Interviewer: How do you grip a surface that mixes greasy side chains with charges that prefer water? That is the problem at this site on a VOC domain-containing protein from unclassified Candidatus Omnitrophota.

The target sequence is: MRFGHVAITVSDLERSELFYEHVFGFLRIDKIRDKEFTISIMKKDGIVLELFSALNSLSFPGYRKNLETDLRTCGVKHFAFSVDDIEKEYNRLKDKGVEFLTGIKSLNAKTRYFFIRDPDGIFIEIVQDNE

The starting nanobody is: QVQLVESGGGLVQAGGSLRLSCAASGSTSGFNSMGWYRQAPGKERELVAAISRGGDTNYADSVKGRFTISRDNAKNTVYLQMNSLKPEDTAVYYCNFLRSYTPSGINNLDTYWGKGTPVTVSS

The two are predicted to dock like this:
């Protein structure tokens, strides 16, 4: 058994495709359409991200757009990318113009992280573990 | 009003080269990311390449080693050098620029598209 994918619902499929393509280099490998949903299957280095677009989608709630209140909300929180050099990744993402929630912070002596938002306010964590 | 204008498309034989350019007008601000997409008849638009303000690049697997993206920040212009062209590279090529505005608590992303430039690669 291996990790398969993360799925997110987005308010504007083209905008989200462009974001993940430009910023992270995901490539759309498939697009599935039915009457009520369109799903873009995005892939990068074995990582699969599914972008769901629905007719009449519900807005991302305001209490999930704040990290502290989102952490207190039951359910799936965020997804994360592990990187070898968190300072390099921070600067790379700054050049891409992403919205940062935090600067680089330490969880413990071995782990540093920061958070960004995608276009819908979904949190993405960037983490470096020095074991 | 931001307008993107592509140039450099045309007809070329397989194995040949083309250089595309796309310039933005109507903006004094720069762009966080510039990219090239293509759409062949009956197919979905796909990413070809993207480049950040600082020069970080992403390429579609199908073009790696053959295509090179570059940008001139002072001219708000992106380039695509296409070498070793194949018939499957035949498409309309579009530039796409991204610009992020803050201070909202949500990433405020403006996207801009060019009108497209056709590229035909004959066998």
């Amino acid at each position: 058994m291996r990790f398969g994918h993360v799925a997110i619902t987005v308010s504007d499929l083209e905008r989200s495709e462009l974001f993940y393509e430009h910023v992270f280099g995901f490539l759309r490998i498939d697009k599935i359409r039915d009457k009520e949903f369109t799903i873009s299957i995005m892939k990068k280095d074995g990582i699969v991200l599914e972008l769901f677009s629905a007719l009449n989608s519900l807005s991302f709630p305001g209490y999930r757009k704040n990290l502290e209140t989102d952490l207190r909300t039951c359910g799936v929180k965020h997804f994360a990318f592990s990187v070898d050099d968190i300072e390099k990744e921070y600067n790379r993402l700054k050049d891409k113009g992403v919205e940062f929630l935090t600067g680089i912070k330490s969880l413990n002596a071995k782990t540093r992280y920061f958070f960004i938002r995608d276009p819908d306010g979904i949190f993405i964590e960037i983490v470096q573990d020095n074991e | 009003q931001v307008q993107l204008v592509e140039s450099g498309g045309g007809l070329v034989q397989a194995g040949g080269s083309l250089r595309l350019s796309c310039a933005a007008s109507g903006s004094t601000s720069g762009f966080n990311s510039m990219g090239w997409y293509r759409q062949a008849p009956g197919k979905e638009r796909e990413l070809v390449a993207a480049i950040s303000r600082g020069g970080d690049t992403n390429y579609a697997d199908s073009v790696k080693g053959r295509f090179t993206i570059s940008r001139d920040n002072a001219k708000n212009t992106v380039y695509l050098q296409m070498n070793s062209l194949k018939p499957e590279d035949t498409a309309v090529y579009y530039c796409n620029f991204l610009r992020s505005y803050t201070p909202s608590g949500i990433n405020n992303l403006d996207t801009y598209w060019g009108k497209g430039t056709p590229v035909t690669v004959s066998s």

Designer: You have to cover the greasy parts without stranding polar groups. Here, binder framework and loop residues meet the target helix bearing Leu18, Glu21 and His22, while the CDR loops also reach the target's Arg92 to Glu99. Numbering is sequential along each chain, not by an antibody scheme. Every structure and outcome is a computed view of the interface, not a laboratory measurement.

Interviewer: What does a mutant with Met34 to Gln, Gly35 to Asn, Gly54 to Asp and Asn58 to Thr do to binding?

Designer: It weakens predicted binding sharply, leaving no reliable pose. In CDR2, Asn58 normally hydrogen-bonds to the target's His22 backbone, which shorter Thr may not reach. The other three only graze the target, and no single swap can be blamed.

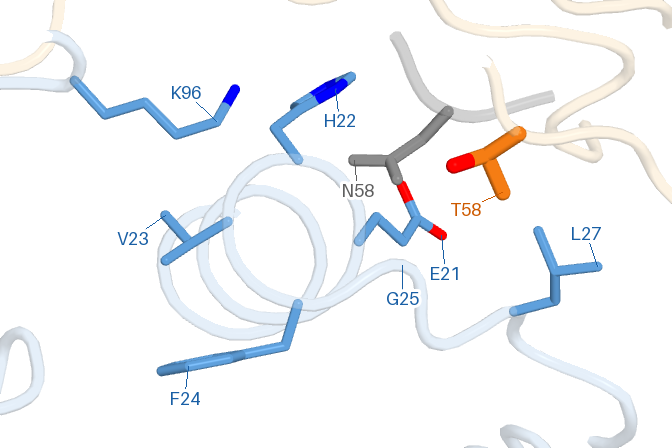
Asn58 to Thr near the target's His22 and Gly25, with the old side chain gray, the new orange and target residues blue. Throughout, dashed lines are the polar contacts of just the one model drawn; a bond that most other predictions lack is treated as absent in the text.

Interviewer: After Ile51 to Leu, does the binder hold on more or less avidly?

Designer: Less avidly, the prediction says. Either side chain at this CDR2 position only brushes the target's Lys96. Binder Asp56 gains a salt bridge to that lysine while binder Asn96 leaves target Leu18, so the contacts offer no clear explanation.

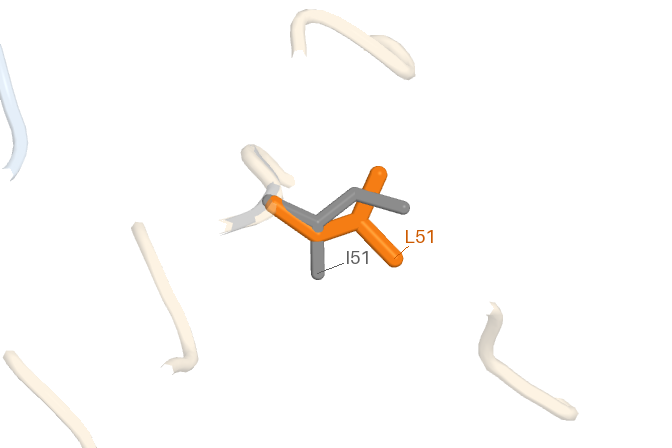
Ile51 to Leu, with no target residue close enough to draw.

Interviewer: Should I expect Ser52 to Arg, Gly54 to Pro, Asp56 to Trp and Ser100 to Gly to leave binding intact?

Designer: Expect it to be far worse, with no dependable placement. Trp cannot form Asp56's salt bridge to the target's Arg92, and Arg52 puts positive charge where serine lay against target Lys96. Either could contribute.

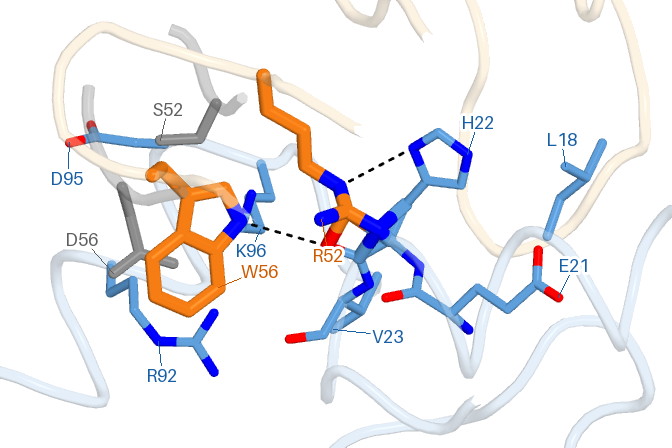
Asp56 to Trp and Ser52 to Arg near the target's Arg92, Asp95 and Lys96.

Interviewer: Does Asn32 to Trp give better affinity than the working design, still our starting sequence?

Designer: No, poorer predicted affinity. This CDR1 residue keeps contact with the target's Lys96 but trades Gly97 for Val23. Binder Ser100 also loses its hydrogen bond and packing with target Gly97, suggesting that the large ring displaces CDR3.

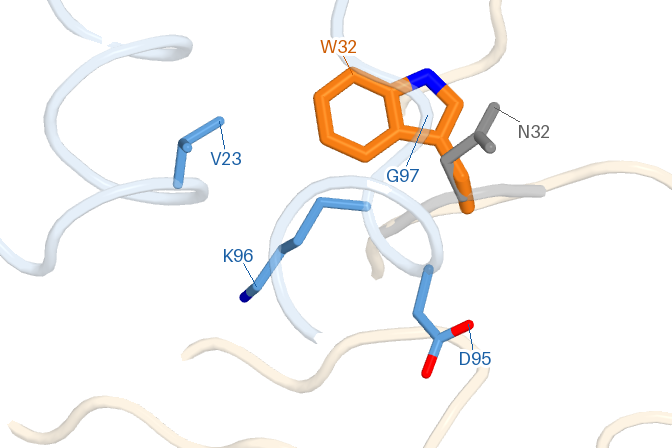
Asn32 to Trp beside the target's Val23, Lys96 and Gly97.

Interviewer: Give me a call on Thr102 to Val with Asn107 to Leu: keep, cut or indifferent?

Designer: Cut; modelled binding is much worse and the pose becomes uncertain. Both swaps make CDR3 greasier, but Thr102 has no steady contact to begin with and Asn107 only skims the target's Pro119. The contacts don't explain the drop.

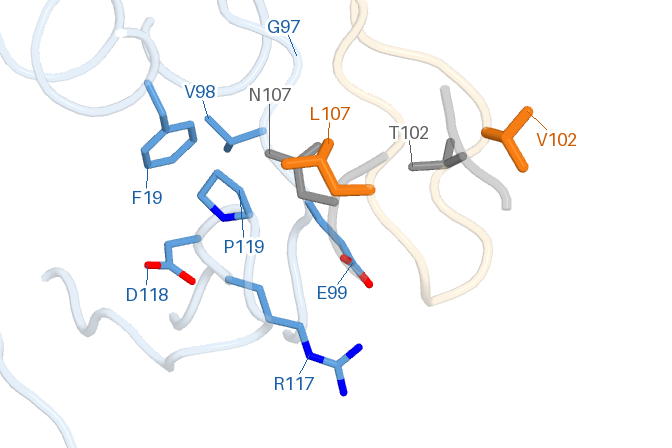
Asn107 to Leu and Thr102 to Val by the target's Val98, Glu99 and Pro119.

Interviewer: What do Asp56 to Thr and Thr111 to Lys do?

Designer: They weaken computed binding. Thr56 exchanges the salt bridge with the target's Arg92 for hydrogen bonds to Asp95 and Lys96. In CDR3, Lys111 stays against target Leu18 and pairs with Asp12 and Glu14. But the pose shifts, breaking backbone hydrogen bonds to target His22 and Gly97, and the new pairings apparently don't compensate.

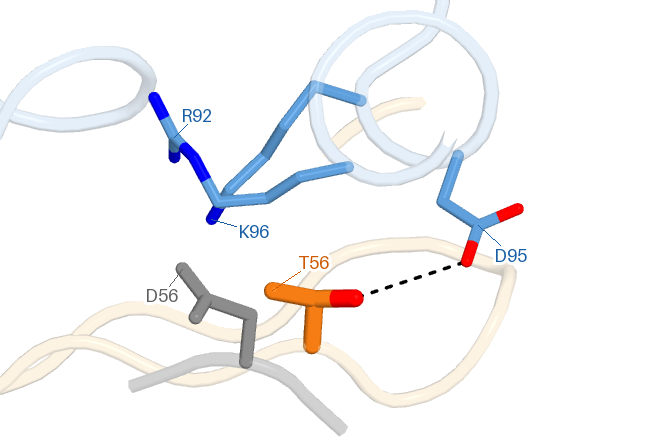
Asp56 to Thr near the target's Arg92, Asp95 and Lys96.

Interviewer: With Ser100 to Glu, Ser104 to Glu, Gly105 to Trp and Asn107 to Tyr, is binding more or less avid?

Designer: Much less avid in the prediction, and no convincing pose emerges. Ser100 normally bonds to the target's Gly97 backbone, while the others make only glancing contacts. Adding acids and large rings near target Glu99 may cause both repulsion and crowding.

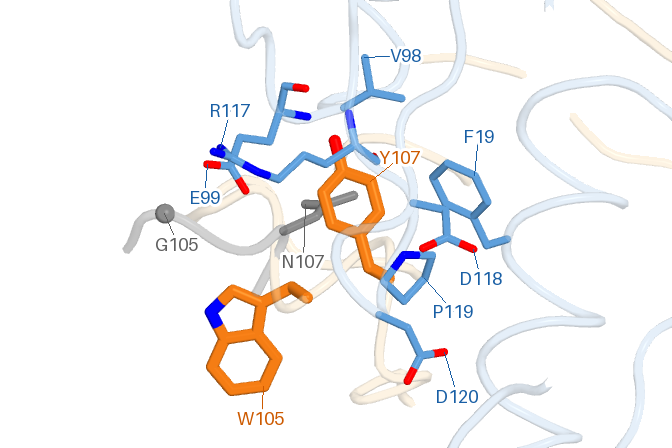
Asn107 to Tyr and Gly105 to Trp, laid onto the earlier pose near the target's Glu99 and Pro119.

Interviewer: Would Ser100 to Ile with Ile106 to Gly leave binding intact, or change it?

Designer: Change it for the better, as predicted, so this becomes the working design. Ile100 still rests on the target's Gly97, without serine's hydrogen bond. Gly106 gives up packing on target Pro119 and Asp120 and a backbone bond to Glu99. Meanwhile, binder Ser52 and Gly54 gain hydrogen bonds to target Asp95, and binder Asn32 to the Lys96 backbone. Glycine's flexibility may let the loops reseat, though the swaps aren't separated.

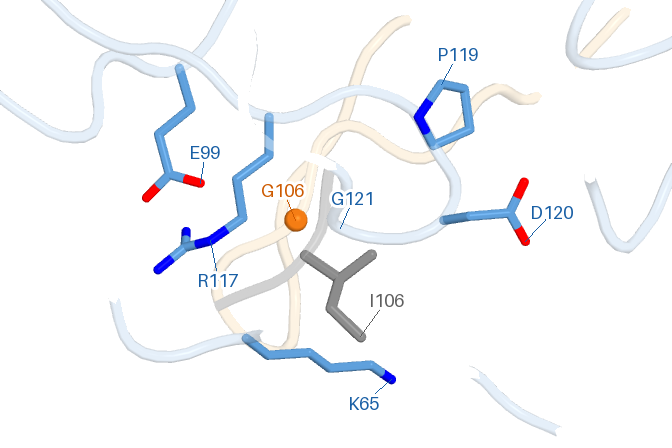
Ile106 to Gly near the target's Glu99, Arg117 and Pro119.

Interviewer: Does Asn107 to Leu alone improve on that design's affinity?

Designer: No, predicted affinity is poorer. Asn107 now hydrogen-bonds to the backbone of the target's Glu99 and Arg117. Leu keeps a backbone bond to Glu99 and covers Val98 and Pro119, but both it and binder Gly105 lose their bonds to Arg117. The extra packing seems not to repay that.

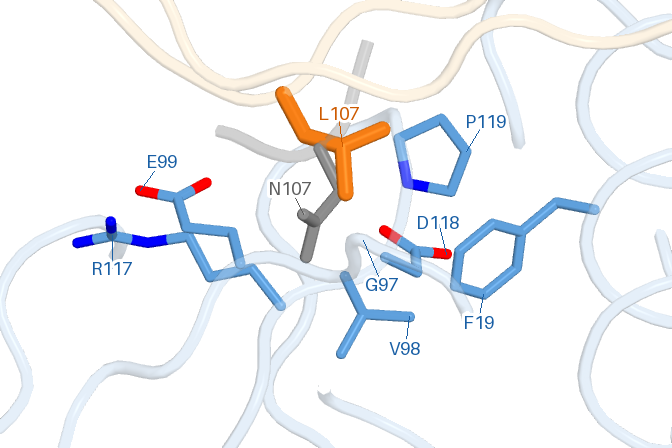
Asn107 to Leu among the target's Val98, Glu99, Arg117 and Pro119.

Interviewer: Keep or cut Ser33 to Asn, Met34 to Arg, Thr102 to Val and Asn107 to Leu together?

Designer: Keep; predicted binding improves, and all four enter the working design. In CDR1, Asn33 stays against the target's His22 but moves its hydrogen bond to the Lys96 backbone, spanning two helices. Arg34, like Met, hardly reaches His22. Val102 lies on target Glu99 as Thr does, and Leu107 again covers Val98 and Pro119. Since Leu107 alone scores worse, the gain presumably depends on its companions.

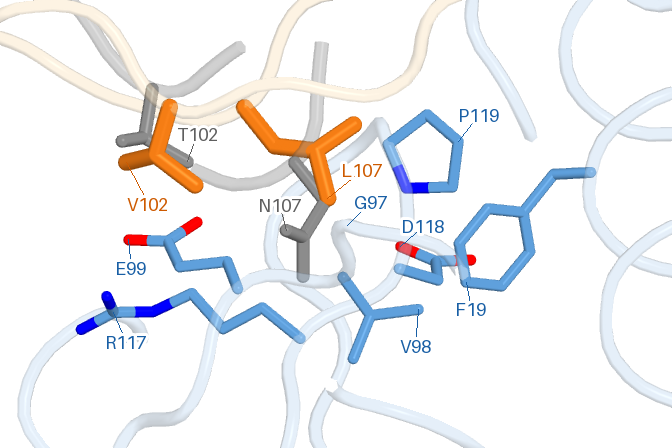
Asn107 to Leu and Thr102 to Val against the target's Val98, Glu99 and Pro119.

Interviewer: What happens with Ser52 to Ile, Gly55 to Leu, Gly106 to Phe and Leu107 to Lys?

Designer: Computed binding weakens greatly, with no trustworthy pose. Ile cannot make Ser52's hydrogen bond to the target's Asp95, Lys puts charge where Leu covered target Val98 and Pro119, and two flexible glycines become bulky. Any of these could matter.

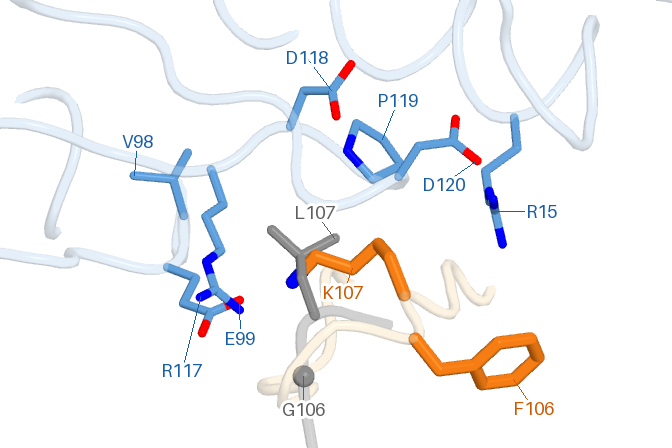
Leu107 to Lys and Gly106 to Phe near the target's Glu99, Arg117 and Pro119.

Interviewer: More or less avid after Asn33 to Ser and Gly106 to Arg?

Designer: Far less avid, the model suggests. Ser33 regains its hydrogen bond to the target's His22 but loses Lys96. Arg106 lands near target Lys65, where glycine had no charge to repel. Both changes are plausible causes.

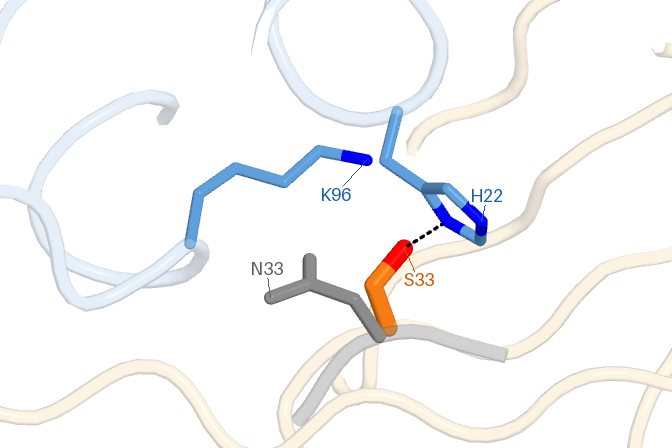
Asn33 to Ser between the target's His22 and Lys96.

Interviewer: Should binding survive Asn58 to Gln and Leu107 to Gln intact?

Designer: It is expected to worsen. The longer Gln58 bonds to the target's Lys44 instead of the His22 backbone. Gln107 bonds to the backbone of target Glu99, Arg117 and Asp118 but uncovers Val98 and Pro119. New hydrogen bonds must first displace water, which may limit their worth.

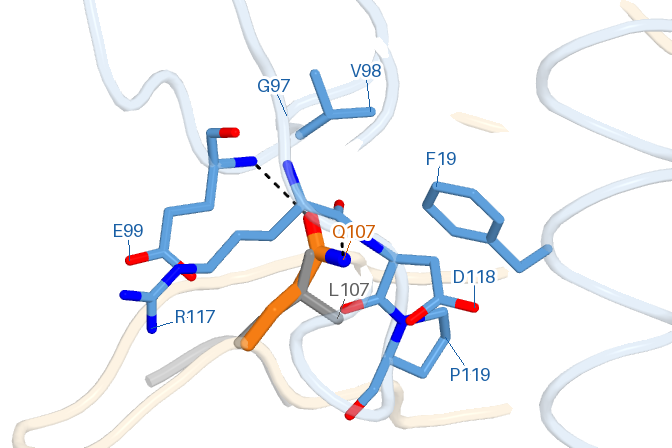
Leu107 to Gln near the target's Glu99, Arg117 and Asp118.

Interviewer: Does Ile100 to Gln beat the working design's affinity?

Designer: No, modelled affinity is far poorer. Gln retains contact with the target's Gly97 and reaches Phe19, but binder Leu107 loses its backbone bond to target Glu99. A long polar side chain against that aromatic ring may unsettle CDR3.

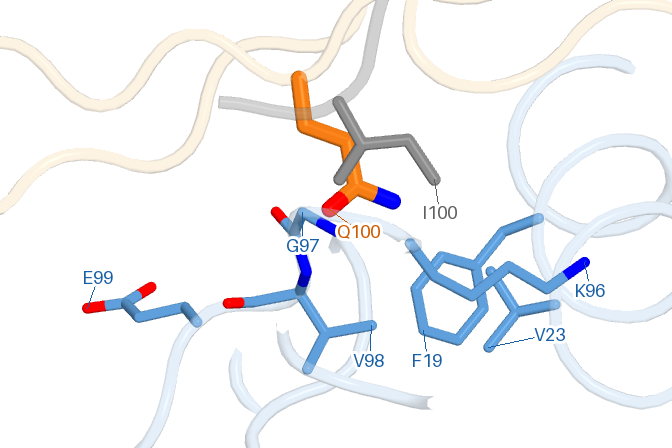
Ile100 to Gln near the target's Phe19 and Gly97.

Interviewer: Your call on Leu109 to Ile?

Designer: Keep; computed binding improves, and it joins the working design. This CDR3 residue still lies against the target's Arg15 and Phe19 but lets go of Pro119. Branching closer to the backbone may suit the loop, though the contacts alone don't account for the gain.

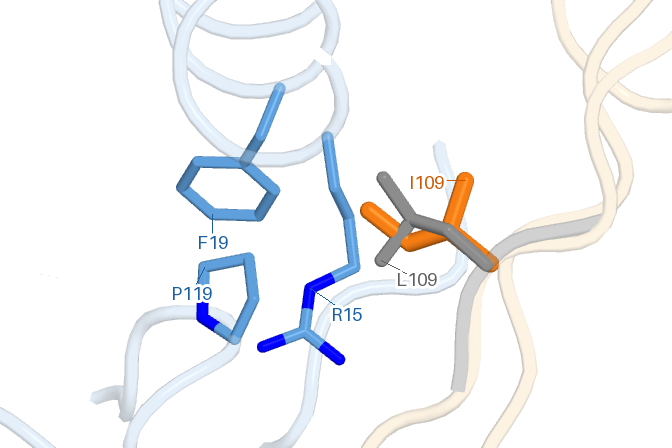
Leu109 to Ile beside the target's Arg15, Phe19 and Pro119.

Interviewer: What do Thr28 to Ile, Thr57 to Ala, Val102 to Thr and Gly106 to Ile do to binding?

Designer: They weaken it greatly in the prediction. Positions 28 and 57 have no steady contact either way, Thr102 stays on the target's Glu99, and Ile106 loses glycine's light touch there. Farther off, binder Glu44 loses its salt bridge to target Lys31. The effect seems indirect, perhaps through loop shape.

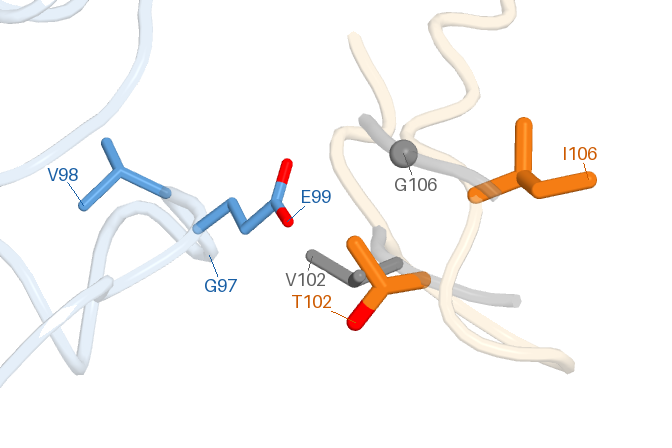
Val102 to Thr and Gly106 to Ile near the target's Gly97, Val98 and Glu99.

Interviewer: And after Ile109 to Trp, more or less avid?

Designer: Much less avid, by prediction. Trp stays on the target's Arg15 but trades Phe19 for Leu18, while binder Leu107 loses target Val98 and its backbone bond to Glu99. The ring is probably too large to let the neighboring loop lie flat.

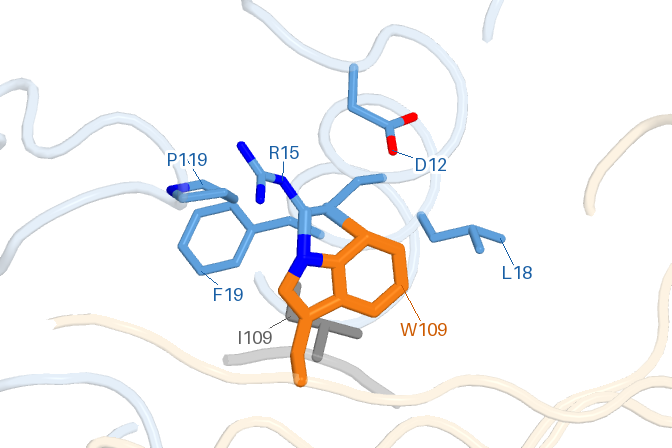
Ile109 to Trp near the target's Arg15, Leu18 and Phe19.

Interviewer: Which design is best overall?

Designer: The one carrying Asn33, Arg34, Ile100, Val102, Gly106, Leu107 and Ile109. Its predicted binding is far better than the start's, with a confidently modelled interface.

Its sequence is: QVQLVESGGGLVQAGGSLRLSCAASGSTSGFNNRGWYRQAPGKERELVAAISRGGDTNYADSVKGRFTISRDNAKNTVYLQMNSLKPEDTAVYYCNFLRIYVPSGGLNIDTYWGKGTPVTVSS

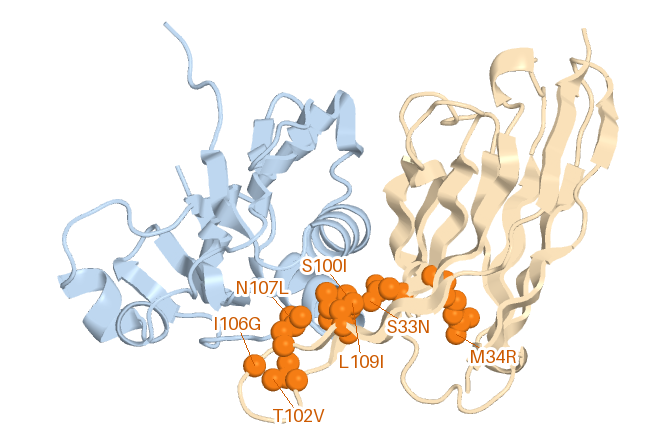
The final complex, target pale blue and binder pale orange, with side chains that differ from the start as orange spheres.

Interviewer: So what does this target want from a binder?

Designer: The predictions favor hydrophobic cover ringed by well-placed polar partners. Binder Tyr37, Leu98, Thr111 and Trp113 cover target Leu18, while the framework's Glu44 pairs with target Lys31 and Arg33, and its Arg45 with Glu14; of these binder positions, only 111 is varied. Short polar residues suit CDR1 and CDR2: Asn33 for the target's Lys96 backbone, Ser52 for Asp95, Asp56 for Arg92 and Lys96, and Asn58 for the His22 backbone.

In CDR3, they favor Ile100 on target Gly97, Ile109 against target Arg15 and Phe19, and glycine at 106, though that glycine is never tested alone. Leu107 suits target Val98 and Pro119 only in the company of other swaps. They argue against Trp at binder positions 32 or 109, Leu at 51, Gln at 100 and, less certainly, bulk or positive charge at 106.